Side-chain swaps in a minibinder against a Bacteroidota alpha/beta hydrolase

The target was an alpha/beta hydrolase from Bacteroidota, with this sequence: MDEGYNVYAADWRGYGKSTGSPNYRGVLEDTEVAFKDFLDKTKTDSLKHIVYGMSLGGQLAIKITMDNQEHVDALVLDSALESAQKIAIDYAPFEFLKNRARHHPESFNQLYVGSRDIKSIRNIPKLIIHSANDLQVSISHGENLFKNANEPKTFWKTETSHIMTLRDEPKEAIKRINRLIQ

The starting design was a helical minibinder of 73 residues: MASEITKEAINAAIEQDENDSASVRKVKIWLSVVVDNSDQITKEYIEDVRASFEEQENDEDVIDLLDRIIEEF

The predicted pose of the binder on its target:
């Protein structure tokens, strides 16, 4: 199978821990350093650059793409959160807790917010993947990211589980990614 | 500084326990999501949550959980 592109996978797990400060700023700084290293290591080939984000890493993938648009040829999101505020609202077991989260957006990450930041990505093809059966992150997150995204964009509604698209449907995923970078 | 130690303390306090009530179980799951998605969990935030539960006049075991978390700040 043709592997004609370089992929940067944004994964928040493990970032910030090496600095002893696993906060949003530390995670973002580590991601920026790692992405710069990725660009340096791939700058001599002619292959396309794809940023891939899953779950919490989806917001980082959007942020890195927004800040590096001239170096990114496509953005792929699988099971991505639209925002920290929204997922906290989704999981709140009581209405008064949901209302508290609604009225206090400042309590949540403002350094990278998927639904806000995706609006600033222009002319980069985007594939947004979300399972209708995602029990951890509601498909409404992917739908809202898609709504806010600029063209070119496509939405792939799957029936798999949270973040399992590349494992469970690898051929279809590769086909759709190849279509993005044409 | 306190936020780093606080996250570790909160994560320890919210580990699932087979003896937890349904309300405590749901609050622990919710707190695990909040901890993963906020740098800004403060003592004041947890105290405000606790006050909200007191206004509802129920869930004493949730209040006990929140008191244990507040002690870690």
């Amino acid at each position: 199978m043709d592997e004609g592109y370089n992929v940067y996978a944004a994964d928040w797990r493990g970032y910030g821990k090496s600095t002893g400060s696993p906060n949003y700023r530390g995670v973002l700084e580590d991601t920026e350093v790692a992405f710069k290293d990725f660009l340096d290591k791939t700058k001599t080939d002619s292959l396309k650059h794809i940023v891939y984000g899953m779950s919490l890493g989806g917001q980082l993938a959007i942020k890195i793409t927004m800040d590096n648009q001239e170096h990114v040829d496509a953005l792929v999101l699988d099971s991505a959160l639209e925002s920290a505020q929204k997922i906290a609202i989704d999981y709140a077991p009581f209405e008064f807790l949901k209302n508290r989260a609604r009225h206090h957006p400042e309590s949540f990450n403002q350094l990278y917010v998927g639904s806000r930041d995706i609006k600033s990505i222009r002319n980069i093809p985007k594939l947004i993947i979300h399972s209708a059966n995602d029990l951890q992150v509601s498909i409404s997150h992917g739908e809202n990211l898609f709504k806010n995204a600029n063209e070119p964009k496509t939405f792939w509604k799957t029936e798999t589980s949270h973040i399992m698209t590349l494992r469970d449907e690898p051929k279809e995923a590769i086909k759709r990614i190849n279509r993005l970078i044409q | 500084m306190a936020s780093e130690i606080t996250k570790e303390a909160i994560n320890a306090a919210i580990e699932q326990d087979e003896n937890d009530s349904a309300s405590v179980r749901k609050v622990k799951i919710w707190l695990s999501v909040v901890v993963d998605n906020s740098d800004q969990i403060t003592k004041e935030y947890i105290e405000d949550v606790r006050a909200s539960f007191e206004e509802q006049e129920n869930d004493e075991d949730v209040i006990d959980l929140l008191d244990r978390i507040i002690e870690e700040f």

The site included a largely hydrophobic stretch of the target, with A84, I87, A88, Y91, F96 and L97 in helices and A92, P93 and F94 in a connecting loop. It also took in target R100, the segment from S107 to N109, and residues around Y15 and Y24.

All structures and outcomes described here were computed predictions, and none was measured. Each step applied one or more swaps to the incumbent, the best design so far. Below, target residues are marked as such, and all others belong to the binder.

In the first step, swapping in W30M and V49F was predicted to give a far weaker binder. W30 on helix 2 had rested against target Y91, A92, P93 and L97, and V49 on helix 3 against that same leucine. The variant could not be placed reliably, so the loss of a broad ring and crowding at position 49 were only possible explanations.

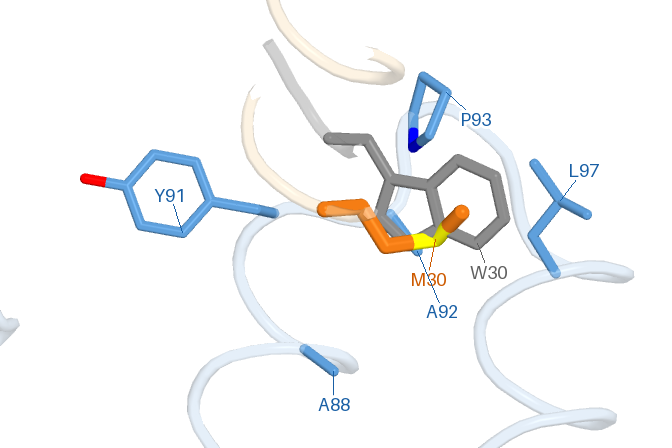
W30M beside target Y91, P93 and L97, with the old side chain gray, the new one orange and target residues blue. Throughout, dashed lines are the polar contacts of just the one model drawn; the discussion ignores those that don't recur across predictions.

For K26A, V49L and F53S, the predicted call was worse. A26 still met target P93, and L49 reached target F96 as well as L97. On helix 3, however, F53 had covered target F94, F96 and L97, whereas serine only grazed target F96. The lost hydrophobic cover was a plausible cost.

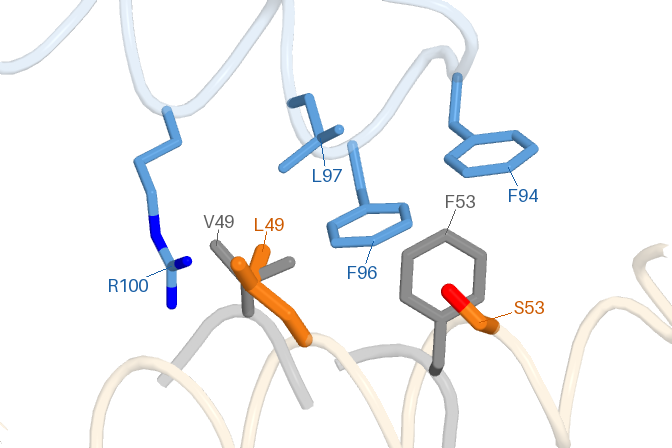
F53S and V49L with target F94, F96, L97 and R100.

Once S23H, D36Q and Q56R were made, the modelled interaction was undermined. H23 settled against target F94, Q36 stayed at the fringe of target Y24 and L56, and R56 kept the contact with target F96. These contacts did not explain the decline.

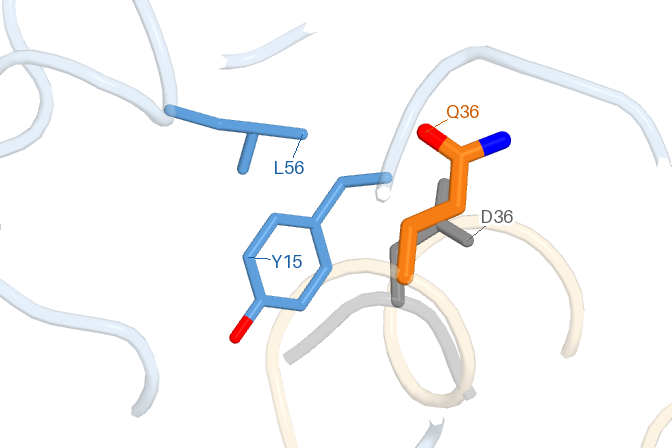
D36Q near target Y15 and L56.

Given E4L, D39H and F53Y, binding was expected to diminish. Position 4 had no stable partner before or after. In the loop, H39 traded a hydrogen bond to the backbone of target Y24 for bonds to target E106 and S107. The binder shifted, and Y53 kept target F94 but lost target F96 and L97. Either change could have been responsible, and the starting design remained the incumbent.

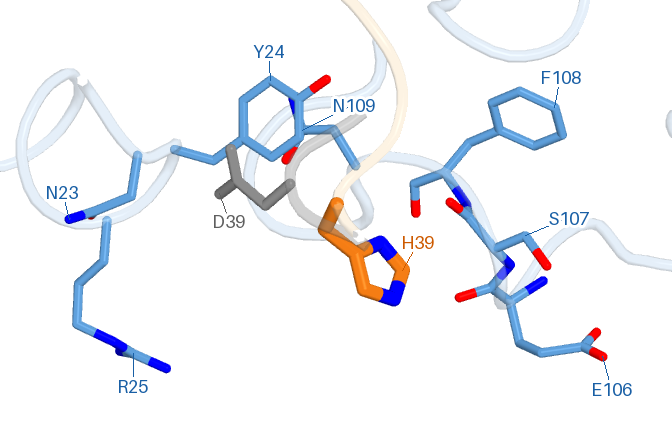
D39H among target Y24, E106, S107 and F108.

Swapping in S52A alone produced a stronger predicted binder, which became the incumbent. Serine on helix 3 had touched target F96, while alanine lay against both target F94 and F96, probably suiting those rings better than a hydroxyl did. The binder also shifted, bringing S38 onto target F108 and exchanging the hydrogen bond from N37 to target Y24 for a backbone pairing with target N109.

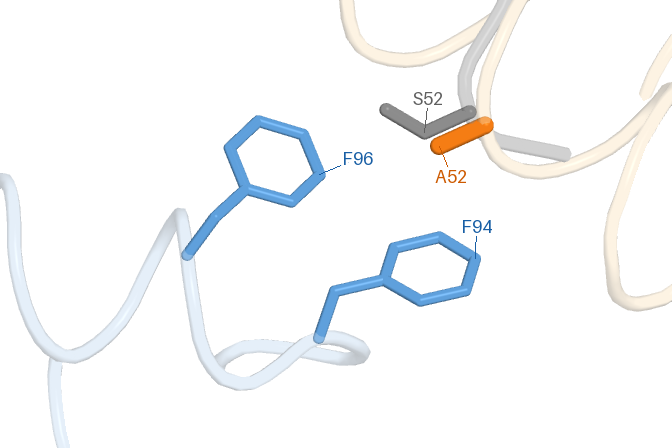
S52A with target F94 and F96, the old binder laid onto the new pose.

The predicted call on V49H and F53D was worse. H49 retained target L97 and added target F94, but D53 lost the contact with target P93 that phenylalanine had made. Polar and charged groups were probably costly on this oily patch, despite new hydrogen bonds elsewhere.

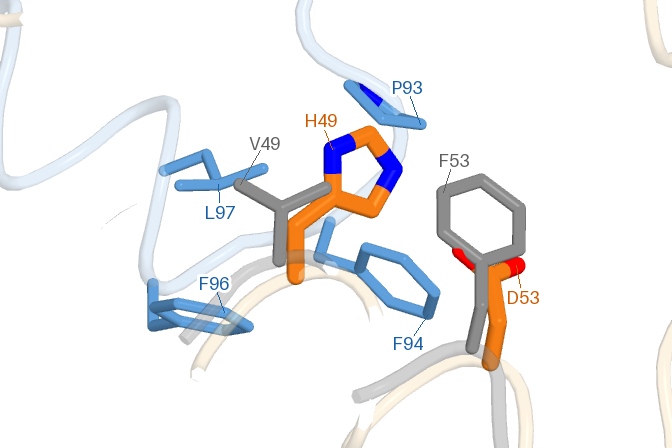
V49H and F53D with target P93, F94, F96 and L97.

With N11D and N37H in place, the computed interaction was severely undermined. N11 on helix 1 had only brushed target P22, whereas N37 on helix 2 had sat against target A84 and bonded to target N109. No dependable complex emerged. The histidine ring may have fitted poorly, although its effect could not be separated from that of the added charge.

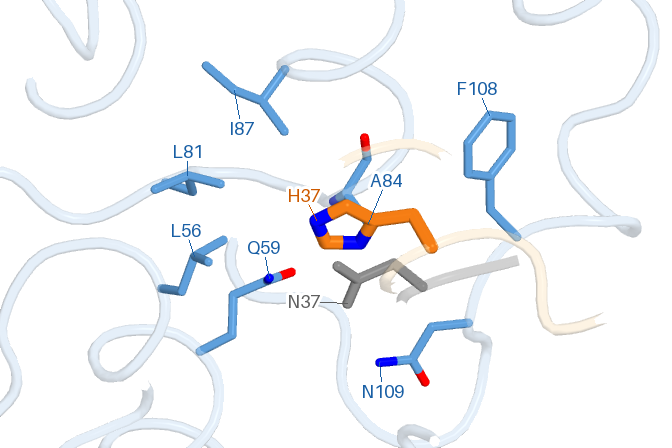
N37H near target A84, F108 and N109, the variant laid onto the earlier design's pose.

Given R25K and N37E, the model expected improved binding, and both swaps were carried forward. Neither residue at position 25 engaged the target consistently. E37 preserved the contacts of asparagine and added a hydrogen bond to target N109, which made this longer hydrogen-bond acceptor the likelier contributor.

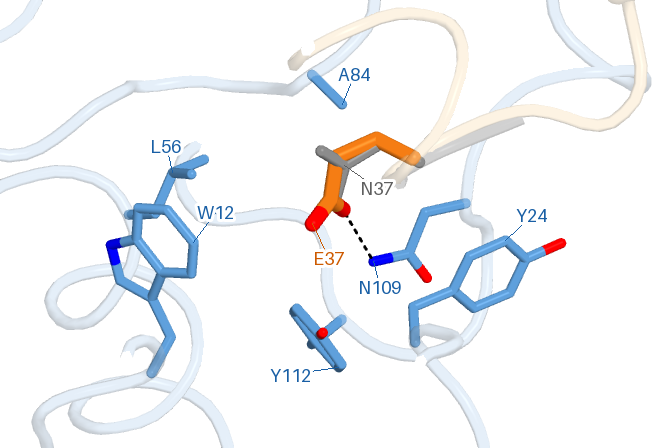
N37E among target Y24, A84, N109 and Y112.

Swapping in K26E and D48N left a far weaker binder in the prediction, with no trustworthy placement. K26 had leaned on target Y91, and D48 on helix 3 had formed a salt bridge with target R100. A neutral amide could not supply that charge pairing, but the charge reversal at position 26 may also have mattered.

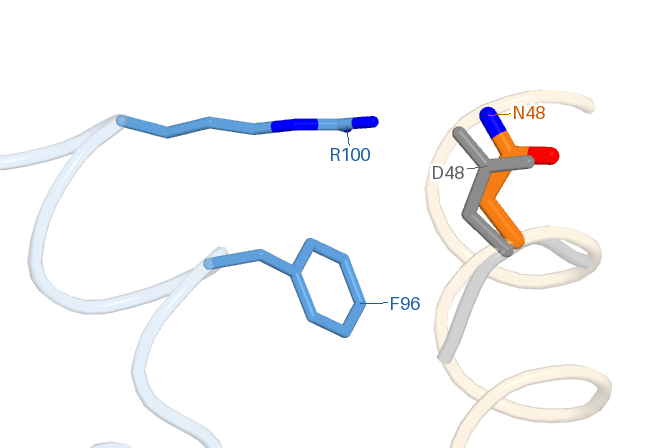
D48N near target F96 and R100, the variant laid onto the earlier design's pose.

For W30F, the predicted call was no real difference, and the incumbent kept its tryptophan. Phenylalanine met the same target residues, A88, Y91, A92, P93 and L97, suggesting that a smaller aromatic ring could cover this surface without the indole nitrogen.

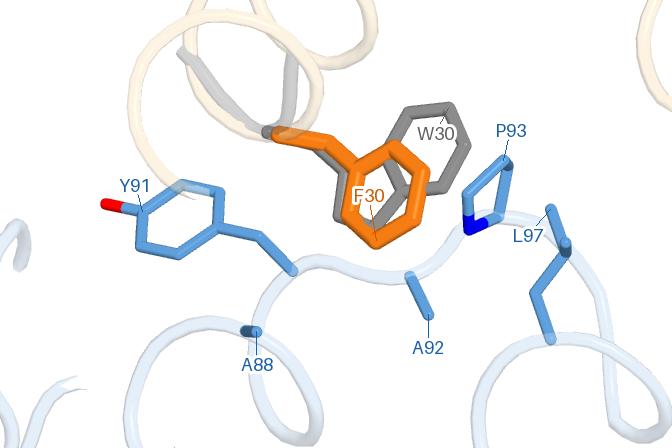
W30F against target A88, Y91, A92, P93 and L97.

Once D36R and D48E were made, the modelled interaction was strengthened, and this variant became the incumbent. R36 only skimmed target W12, N23 and Y24, the last of which aspartate had also grazed. E48 held the salt bridge to target R100 and additionally reached target F96. Its extra methylene plausibly helped, though the swaps were not tested separately.

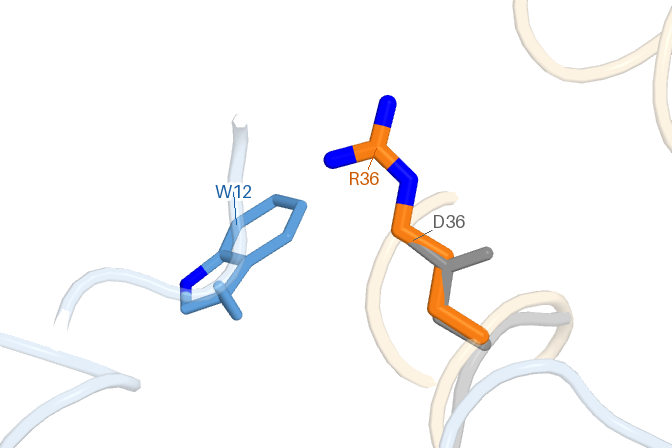
D36R beside target W12.

Given W30Y and S38E, expected binding was diminished. Y30 touched the same residues as tryptophan, and E38 stayed on target F108, so the contacts offered no clear cause. A hydroxyl or carboxylate beside nonpolar surface may have carried a desolvation cost.

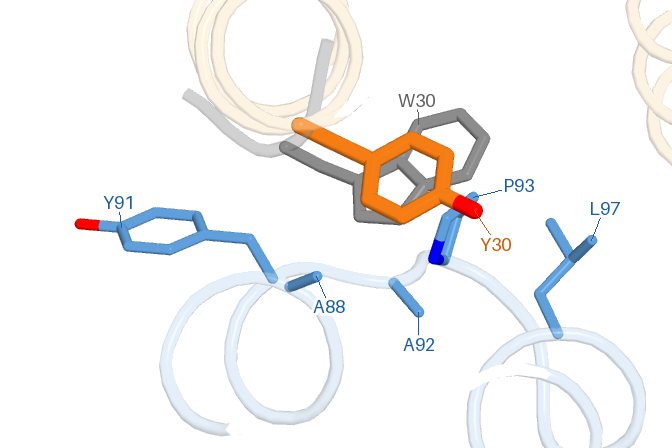
W30Y against target A88, Y91, A92, P93 and L97.

Swapping in W30F again, now alongside R36 and E48, gave a binder predicted to be about equally good. The ring kept all the partners of tryptophan, while Y45 lost its contact with target R100 at no evident cost. W30 was retained.

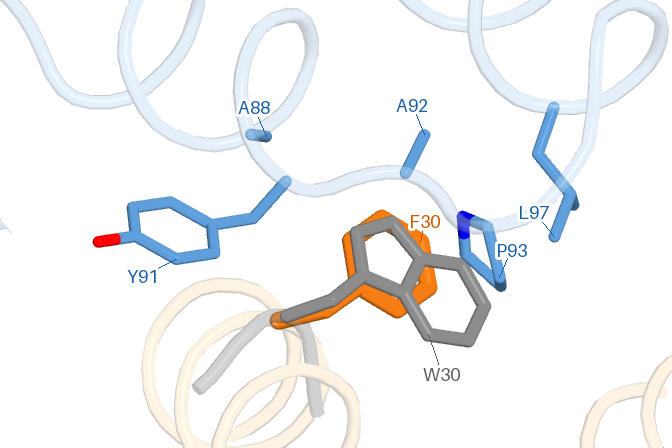
W30F with target Y91, P93 and L97.

On K26E and Q56M, the predicted call was far worse. Position 26 lost only a faint contact with target Y91, and M56 lay on target F94 as glutamine had, which hardly explained so large a drop. K26E had now appeared in two severe declines, hinting at an electrostatic penalty without isolating one.

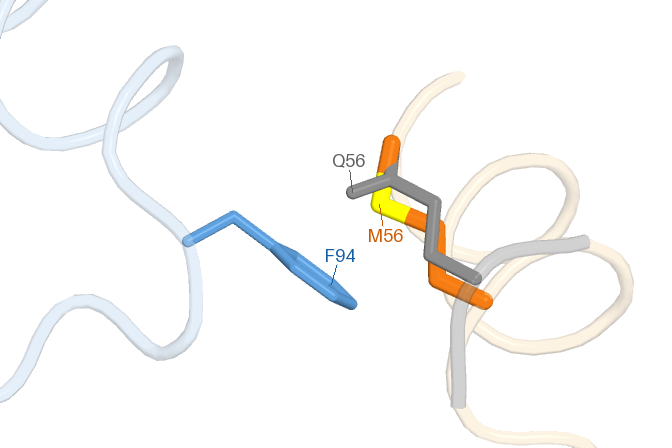
Q56M beside target F94.

After E4L, E48Y and V49L were introduced, the computed interaction was greatly undermined, and the binder's position became uncertain. E4 had been at the edge of target G20, P22 and N23, V49 on target L97, and E48 on target F96 and R100. Removing the charge that paired with this arginine was a plausible cause, as with D48N.

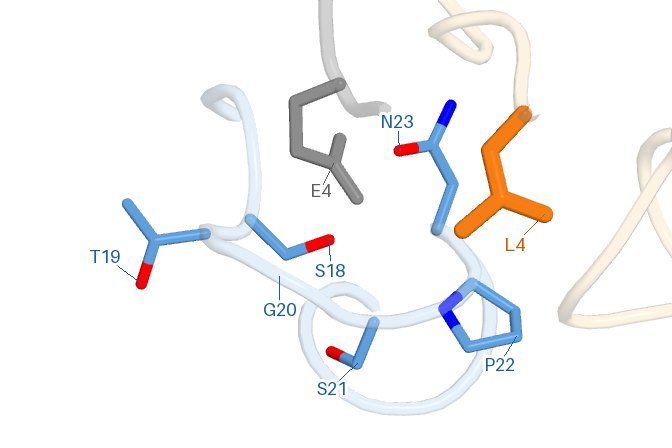
E4L near target G20, S21, P22 and N23, the variant laid onto the earlier design's pose.

Given D39H and E48D, the model expected weaker binding. H39 gave up a salt bridge with target R25 for contact and a backbone hydrogen bond with target S107. D48 still paired with target R100 but no longer reached target F96. Either loss could have counted.

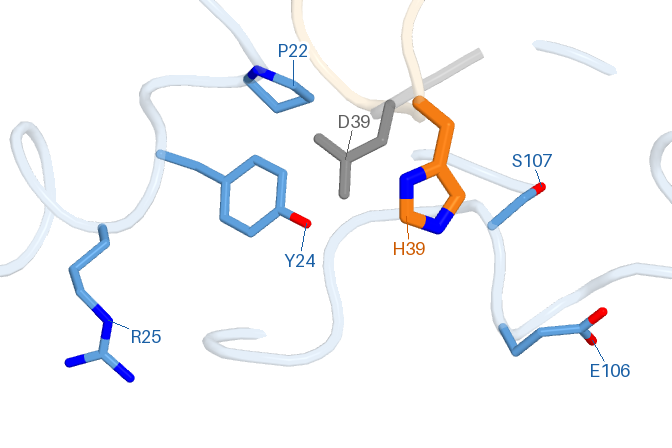
D39H among target Y24, R25, E106 and S107.

Swapping in E4Y, R36K and E37D left a far weaker predicted binder. Y4 found no lasting partner, while K36 gained contact with target W12 and a hydrogen bond to target Y15. D37, however, lost the hydrogen bonds to target N109, and S38 came away from target F108. The shorter acid may have been unable to reach where glutamate had.

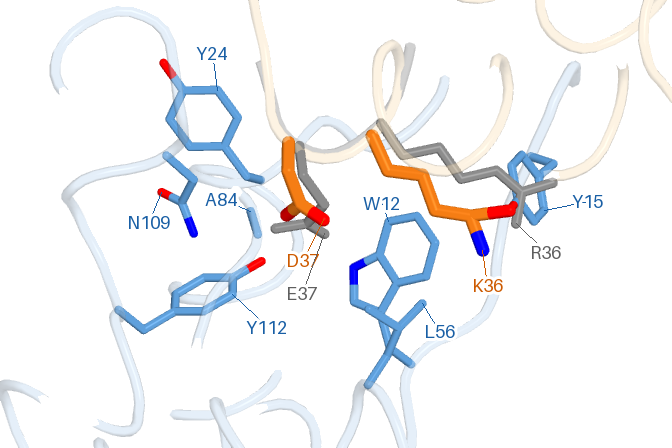
E37D and R36K with target W12, Y15, A84 and N109.

For V33I, V34I and R36N, all on helix 2, the predicted call was better, and all three were kept. I33 held target I87 and A88 while exchanging target A84 for Y91. I34 reached target F108, where valine had made no consistent contact, and N36 remained peripheral. The larger aliphatic groups probably filled the interface better, although W30 lost touch with target A88.

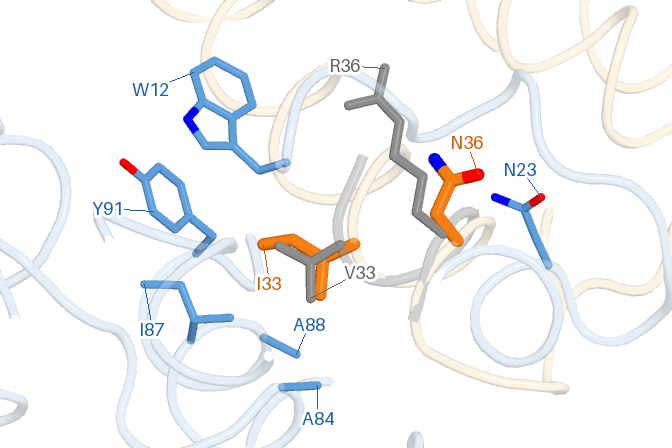
V33I and R36N with target W12, N23, I87, A88 and Y91.

This design was the best overall and was predicted to bind far better than the start, with a confidently modelled interface. It carried R25K, V33I, V34I, D36N, N37E, D48E and S52A: MASEITKEAINAAIEQDENDSASVKKVKIWLSIIVNESDQITKEYIEEVRAAFEEQENDEDVIDLLDRIIEEF

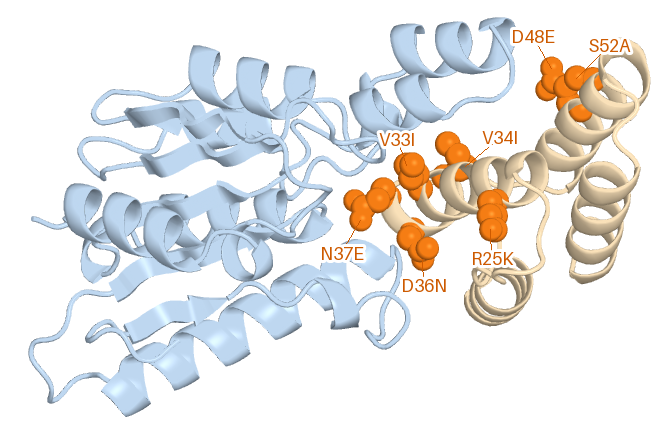
The final complex, with the target pale blue, the binder pale orange and side chains that differ from the start as orange spheres.

The predictions favored a hydrophobic face built from two binder helices. On helix 2, isoleucines at 29, 33 and 34 together covered target I87, A88, Y91 and F108, and tryptophan or phenylalanine served about equally at 30. On helix 3, V49, A52 and F53 covered target P93, F94, F96 and L97. The small, nonpolar alanine at 52 was the only gain traced to a single swap.

Around this face, the predictions favored acids with enough reach: E37, which finally hydrogen-bonded to target Y15 and N109, and E48, which paired with target R100 while touching target F96. They disfavored histidine or aspartate at 37, loss of the charge at 48, glutamate at 26, histidine at 39, methionine or tyrosine at 30, larger residues at 49 and more polar ones at 53. Each of these cautions came from combined swaps and therefore remained an inference.